# Reading an antibody interface on a Mu transposase-like domain

The target is a transposase-like Mu C-terminal domain-containing protein from an unclassified Sulfuricurvum, possibly just one domain of it, and the binder is an antibody Fv. All structures and binding outcomes here are computed from modelled interfaces, and none is measured.

Target: MSAVPSYSPIIREVVNGGVTFNNQRYEHEELHGYEGSDVKLDLEIDVDTEKECFRIYTMFDDEICVIEIGDVESIGELS

Starting design: VH: DVQLQESGPGLVKPSQSLSLTCSVTGYSITGKVLWSWIRQFPGNKLEWMGYINHKGKTLFNPSLKSRFSITRDTSKNQFFLKLNSVTTEDTATYYCTRGDKKDSAIDFWGQGTSVTVSS VL: DIQLTQTTSSLSASLGDRVTISCRASQDVGKYLNWYQQKPDGTVKLLIYYASKLHSGVPSRFTASGSGRDYSLAISNLEQEDIATYFCQQGLDTPLTFGGGTKLEIK

Here is the predicted structure of the unmutated complex.
């Protein structure tokens, strides 16, 4: 759907209504319907709030939810 | 047992619209899965056309542009293909399919219905 | 769009043989490579998902492997029912795309 070339997507398995990234667990009510599924995480910065978010998609690129993950200063992907 | 069955006309004239029905048995079309159309051209090339999800949201192959739509009738447990302004290049076998939202595989296929676009 | 190439379009083998069908992707698709069997009557069934996992009801003589861009499907102890065309499909990115197919015949 995006016009820009895609990077390799961040892919994680949904466990107990959440995903894990950089040793942090992120939960959302909509994820409970996807238990055991792989999902794509797209890291965004919301320009209005200046916070990092994950926009989460199925492997068919069907959007599930958005999870706020923190302020911009927490942007190290491997930390 | 989940079964998908395509129905519709086998012959359509150029510039008309192609309409096909997928009748689903053994599973509710409102389940959290993706209902898709896939077509196979002469020469075996398969093309994924798009899906409709459990909320009625759709995603289409950009190659079809605005000619293509998928709709559903949950009371009849059916979903539909409409392809406008057909040409002979739309001649194909059309399959309705189910994709499990938990992976990107297509786990159920209808038997396929042959459609010829010809004067 | 991610392109899949099955360079062998047709393949002939004897009952009891082992055959291997190849699929090459235009980019790394990781585990998101699936295999389908299309019988001569046009019916299609999922064989393999996640590059190597057998779908329910598929005989264990079907195996698959691969990663990155290069994938294969192997069929051991060929049986008459294995006469079909085999397609790979990538599930990493939409639009979902298929290889051109490899037709298997028993000589």
């Amino acid at each position: 759907m995006s016009a820009v070339p895609s990077y390799s997507p961040i892919i994680r398995e949904v466990v107990n209504g959440g995903v894990t990234f950089n040793n942090q667990r992120y939960e959302h009510e909509e994820l409970h319907g996807y238990e055991g599924s792989d999902v794509k995480l797209d890291l965004e910065i919301d320009v209005d709030t200046e916070k990092e978010c994950f926009r989460i998609y199925t492997m068919f690129d069907d959007e599930i939810c958005v999870i706020e993950i923190g302020d911009v200063e927490s942007i190290g992907e491997l930390s | 047992d989940v079964q998908l069955q395509e129905s519709g006309p086998g012959l359509v004239k150029p510039s008309q619209s192609l309409s096909l029905t997928c009748s689903v048995t053994g599973y509710s079309i409102t389940g959290k899965v993706l209902w898709s159309w896939i077509r196979q051209f002469p020469g075996n090339k398969l093309e994924w056309m798009g899906y409709i999800n459990h909320k009625g949201k759709t995603l289409f192959n950009p190659s079809l542009k605005s000619r293509f739509s998928i709709t559903r009738d949950t009371s009849k447990n059916q979903f539909f293909l409409k392809l406008n302004s057909v040409t002979t290049e739309d001649t194909a076998t059309y399959y309705c399919t189910r994709g499990d939202k938990k992976d990107s595989a297509i786990d159920f296929w209808g038997q396929g219905t042959s459609v010829t676009v010809s004067s | 769009d991610i392109q899949l190439t099955q360079t062998t379009s047709s393949l002939s083998a004897s009952l009891g043989d082992r055959v291997t069908i190849s699929c090459r992707a235009s980019q790394d698709v990781g585990k998101y490579l699936n295999w389908y069997q299309q019988k001569p009557d046009g019916t299609v069934k999922l064989l393999i998902y996640y590059a190597s996992k057998l779908h329910s009801g598929v005989p264990s003589r079907f195996t698959a492997s691969g990663s990155g861009r290069d994938y294969s499907l192997a069929i051991s102890n060929l049986e008459q029912e294995d006469i079909a065309t085999y397609f790979c499909q990538q599930g990493l990115d939409t639009p979902l795309t298929f290889g051109g197919g490899t037709k298997l015949e028993i000589k």

Residues are numbered sequentially along each chain, and antibody residues are labelled heavy or light.

The starting design sits over the target's M59–D62 loop. Heavy L34, heavy Y51, light T94 and light L96 surround target F60, while light T94 hydrogen-bonds to target D61 and heavy N53 to target D62. Light Y32 and light Y50 hydrogen-bond to target D38, and CDR-H3 reaches target G33, Y34 and S37. Each variant is made from, and compared with, the best design so far, called the working design.

## 1. Light Y32E and light D93R

In your opinion, do light Y32E and light D93R together push affinity up or down?

Prediction: Down. The variant has no reliable modelled pose. Light Y32, in CDR-L1, rests against target I11 and M59 and hydrogen-bonds to D38, so glutamate removes a ring and brings negative charge toward an acid. Arginine in CDR-L3 could relieve the repulsion between light D93 and target D61, but the two effects cannot be separated here. Neither substitution is kept.

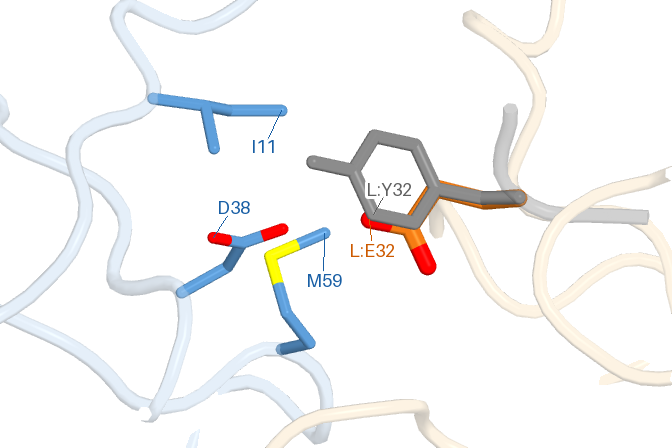
Light Y32E laid onto the earlier pose near target I11, D38 and M59, with the old side chain gray, the new one orange and target residues blue. Only one of the repeated predictions is pictured each time, with dashes for its possible hydrogen bonds; the text follows the consensus of the predictions, so the two can differ.

## 2. Heavy N53Y

With heavy N53Y, is binding tightened or loosened?

Prediction: Loosened, by the look of it. Heavy N53, in CDR-H2, touches and hydrogen-bonds to target D62. With tyrosine, no dependable pose emerges. The long ring probably cannot place its hydroxyl where the compact amide meets the carboxylate, so asparagine stays.

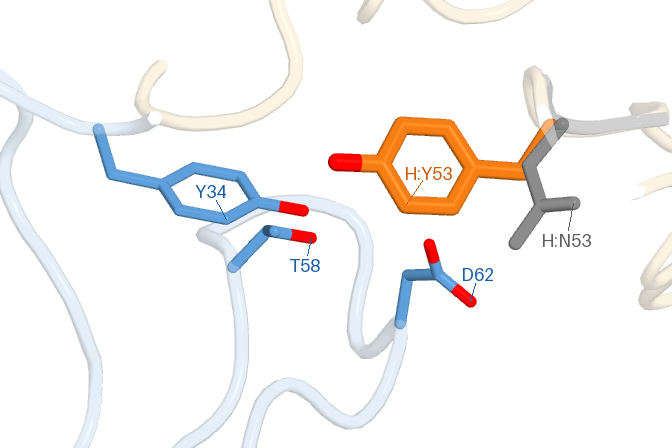
Heavy N53Y laid onto the earlier pose near target Y34, T58 and D62.

## 3. Light Y32K

True or false: relative to the working design, light Y32K favors binding.

Prediction: False; it disfavors binding. Lysine could in principle pair with target D38, yet the variant's placement is uncertain. Both charges have now appeared at this position in weaker designs, which suggests that the tyrosine ring against target I11 and M59 matters more than charge. Tyrosine remains.

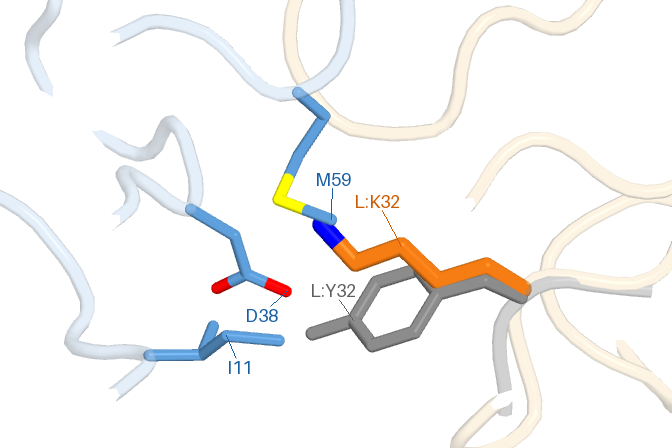
Light Y32K laid onto the earlier pose near target I11, D38 and M59.

## 4. Light T94Y

Which way would you expect light T94Y to move affinity?

Prediction: Down. Light T94, in CDR-L3, lies against target F60 and D61 and hydrogen-bonds to D61 through both backbone and side chain. Tyrosine gives no trustworthy pose, plausibly because its bulk disrupts this close fit. Threonine is retained.

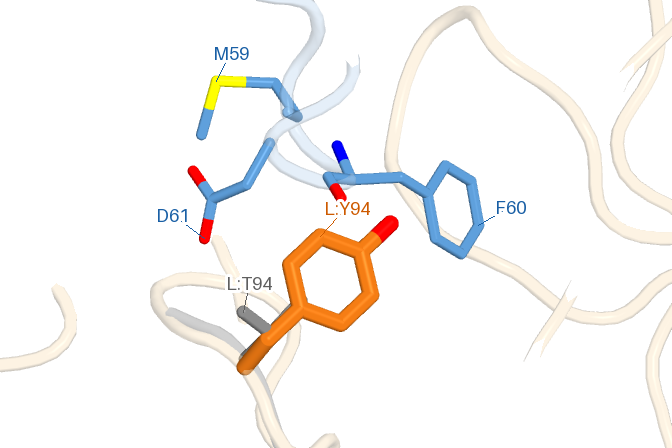
Light T94Y laid onto the earlier pose near target M59, F60 and D61.

## 5. Light L96S

Does light L96S tighten or loosen binding?

Prediction: It appears to loosen it. Light L96, in CDR-L3, provides a nonpolar surface for target F60. Serine is short and polar and probably leaves that ring poorly covered, though the pose is too uncertain to confirm this. The substitution is dropped.

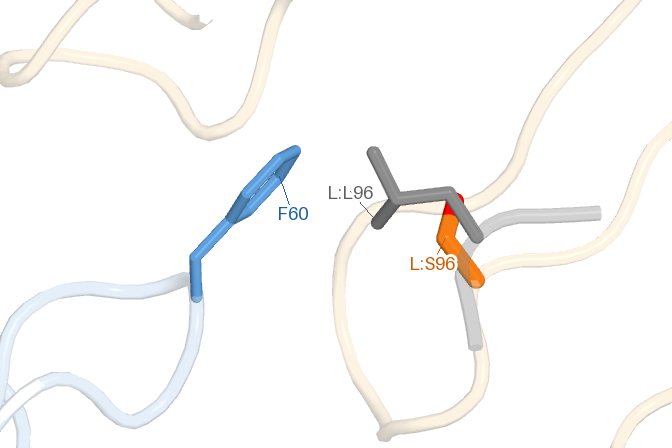
Light L96S beside target F60.

## 6. Heavy G99K

True or false: heavy G99K favors binding to the target.

Prediction: False; it works against binding. Heavy G99, in CDR-H3, only grazes target F60, and the lysine variant cannot be placed with confidence. A long, charged side chain may crowd the ring, or the antibody loop may need glycine's flexibility. Glycine stays.

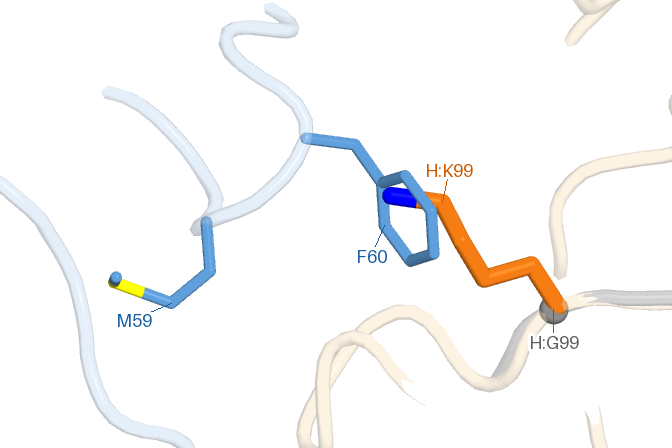
Heavy G99K laid onto the earlier pose near target M59 and F60.

## 7. Heavy K102R

What is your view: does heavy K102R raise or lower affinity?

Prediction: Neither, it seems. Lysine and arginine both lean on target S37 from CDR-H3. Charge and contact are preserved, so the position apparently accepts either long, basic side chain. The working design keeps lysine.

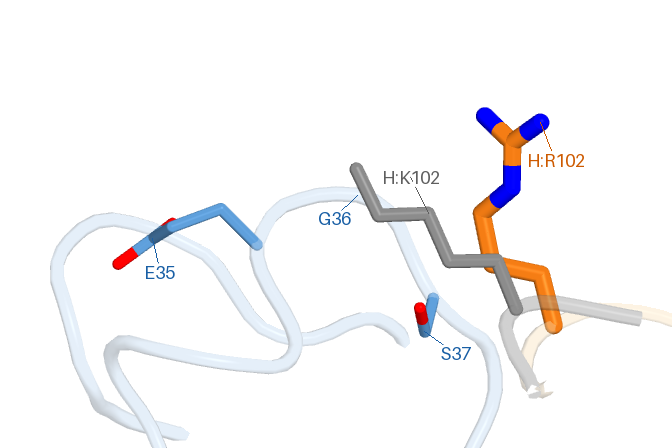
Heavy K102R near target E35, G36 and S37.

## 8. Heavy L34D

With heavy L34D, does binding become tighter or looser?

Prediction: Looser, by the look of it. Heavy L34, in CDR-H1, is part of the nonpolar lining around target F60. Aspartate yields no convincing pose, probably because it puts a charge against that ring, near the already negative target D62. Leucine remains.

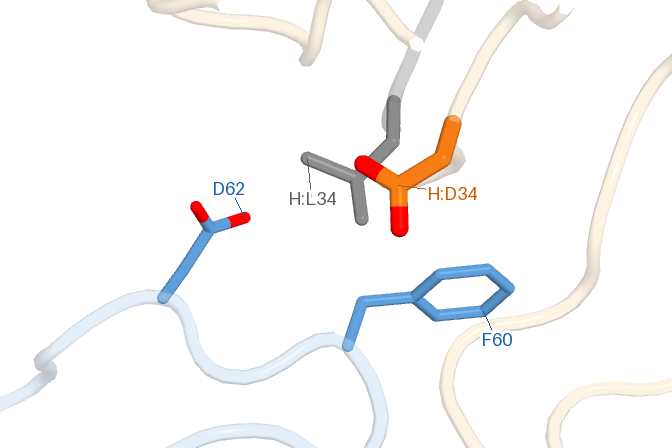
Heavy L34D near target F60 and D62.

## 9. Heavy L59K and light L96F

True or false: heavy L59K and light L96F together favor binding.

Prediction: True. In CDR-H2, heavy L59 touches target M1, whereas lysine just brushes target D61. Positive charge may suit that acidic loop, although no salt bridge appears. At light 96, phenylalanine contacts target F60 as leucine does. This variant alone cannot assign the credit, and both substitutions enter the working design.

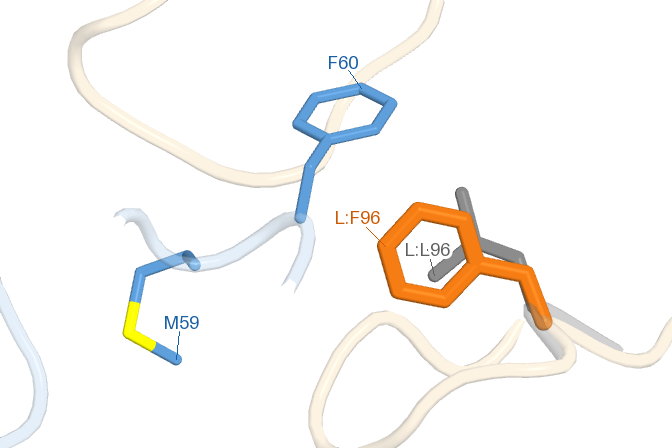
Light L96F beside target M59 and F60.

## 10. Light D93S

Would you say light D93S pushes affinity up or down?

Prediction: Up. In the working design, light D93 forms a salt bridge with target K40 but also sits near the like charge of target D61. Serine gives up both and contacts target Y7. Elsewhere, heavy K59 settles against target D61, light Q27 against Y7 and light Y32 against D38. Less repulsion and a closer fit seem to outweigh the lost salt bridge. Serine is carried forward.

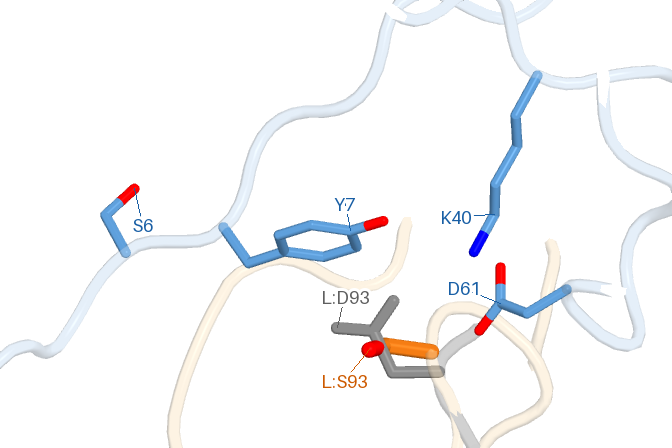
Light D93S near target S6, Y7, K40 and D61.

## 11. Light F96L

Is binding tightened or loosened when light F96L restores leucine?

Prediction: Tightened, by the look of it. Both side chains touch target F60, and the variant loses heavy K59's contact with target D61 and heavy Y51's hydrogen bond to the D61 backbone. The contacts therefore do not explain the gain. Leucine is kept, and its advantage suggests that heavy L59K drove the improvement in variant 9, although light 93 has changed since.

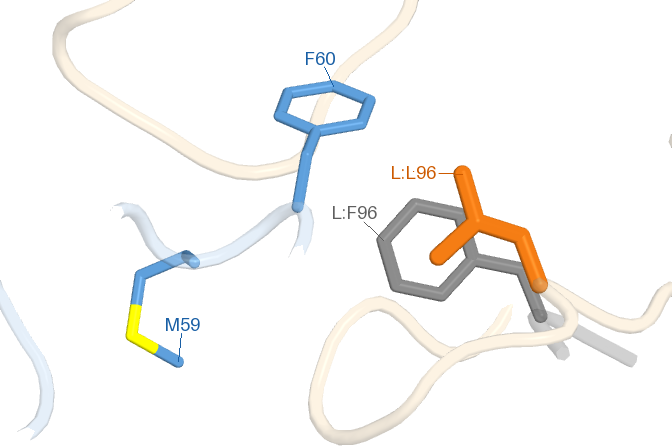
Light F96L beside target M59 and F60.

## 12. Heavy K101P

True or false: relative to the working design, heavy K101P favors binding.

Prediction: True. Heavy K101, in CDR-H3, touches target Y34 and hydrogen-bonds to the backbone of target G33. Proline gives up that bond but rests against both Y34 and target T58.

The interface also shifts: heavy Y51 trades a hydrogen bond to the target D62 side chain for bonds to the backbone of F60, D61 and D62, while heavy K102 leaves target S37 and light Y50 loses its bond to target D38. Proline's compact ring may fit better and stiffen CDR-H3. It joins the working design.

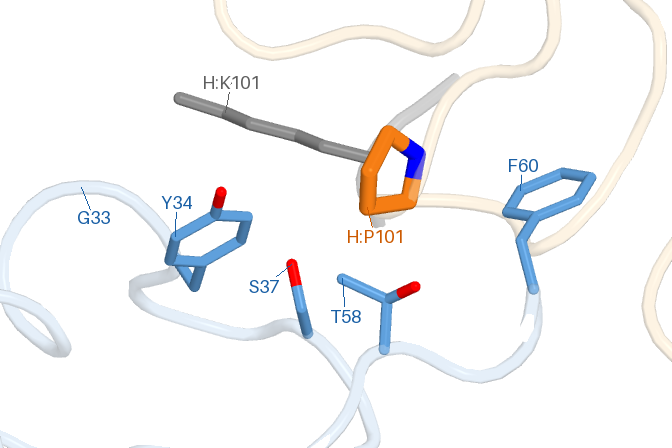
Heavy K101P near target G33, Y34, S37, T58 and F60.

## 13. Heavy Y51H

In your judgment, does heavy Y51H send affinity up or down?

Prediction: Neither direction, it seems. Histidine at this CDR-H2 position keeps the contact with target F60 but loses tyrosine's backbone hydrogen bonds and its contact with target D62. A ring beside F60 may be enough, which cautions against crediting those bonds for the gain in variant 12. Tyrosine stays.

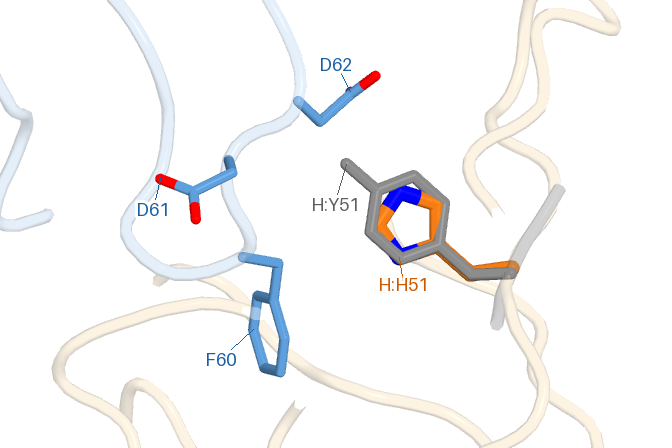
Heavy Y51H near target F60, D61 and D62.

## 14. Heavy S104T

With heavy S104T, is the hold on the target tightened or loosened?

Prediction: Loosened, apparently. Serine and threonine both touch target M59 from CDR-H3. With threonine, however, heavy Y51 loses its hydrogen bond to the target F60 backbone, and heavy K102 loses one to the target E35 backbone. The added methyl group may nudge a snug interface out of alignment. Serine is retained.

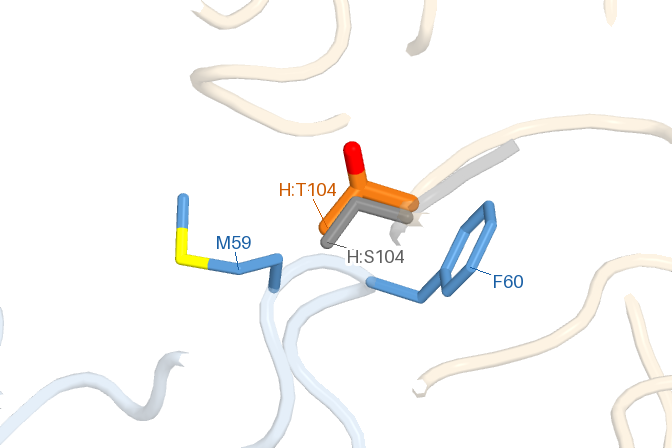
Heavy S104T beside target M59 and F60.

## 15. Heavy K32I

True or false: heavy K32I favors binding to the target.

Prediction: False; binding is about the same. Heavy K32, in CDR-H1, lies against target Y34. Isoleucine touches both Y34 and target G33, and heavy K55 gains a salt bridge with target E30. The contacts do not explain why these additions bring no clear benefit. Lysine stays.

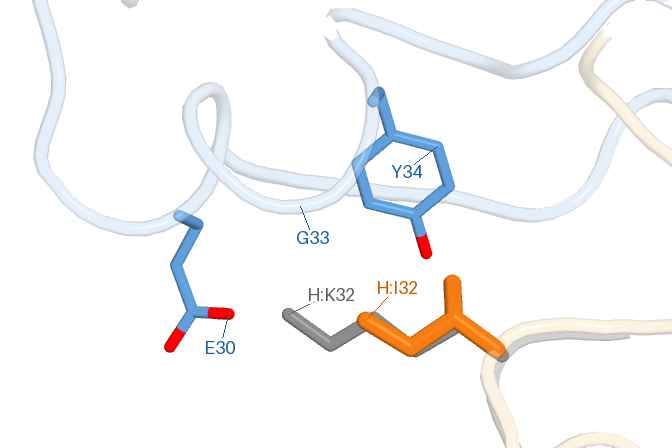
Heavy K32I near target E30, G33 and Y34.

## The final design

The best design overall is variant 12, which differs from the start by heavy L59K, heavy K101P and light D93S. It is predicted to bind far better than the starting design, and its interface is modelled with confidence.

Final design: VH: DVQLQESGPGLVKPSQSLSLTCSVTGYSITGKVLWSWIRQFPGNKLEWMGYINHKGKTKFNPSLKSRFSITRDTSKNQFFLKLNSVTTEDTATYYCTRGDPKDSAIDFWGQGTSVTVSS VL: DIQLTQTTSSLSASLGDRVTISCRASQDVGKYLNWYQQKPDGTVKLLIYYASKLHSGVPSRFTASGSGRDYSLAISNLEQEDIATYFCQQGLSTPLTFGGGTKLEIK

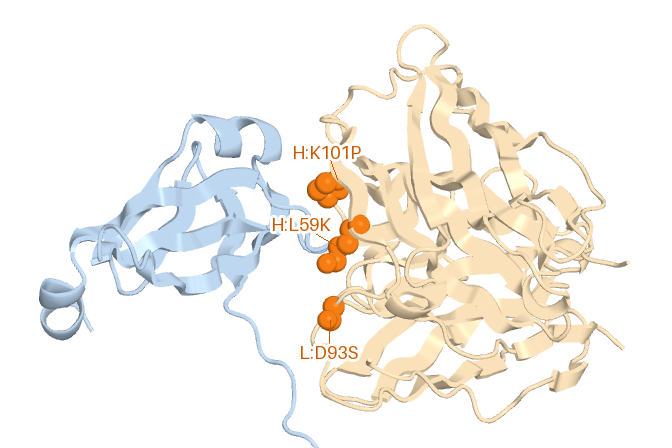
The whole final complex, with the target pale blue, the binder pale orange and side chains that differ from the start as orange spheres.

## What this target wants

The predictions favor a close, largely nonpolar enclosure for target F60: leucine at heavy 34 and light 96, tyrosine or histidine at heavy 51, and glycine at heavy 99. Target D61 and D62 suit compact hydrogen-bonding partners, light T94 and heavy N53, with neutral serine at light 93 and probably lysine at heavy 59.

Beyond that, the predictions favor tyrosine at light 32 against target I11, M59 and D38, proline at heavy 101 against target Y34 and T58, and serine at heavy 104 against target M59. Heavy 32 and heavy 102 each tolerate the alternative tried.

They disfavor charged or small polar replacements in the lining around target F60, an acid near target D61, a charged residue in place of light Y32, and extra bulk at heavy 53, 99 and 104 or light 94 and 96.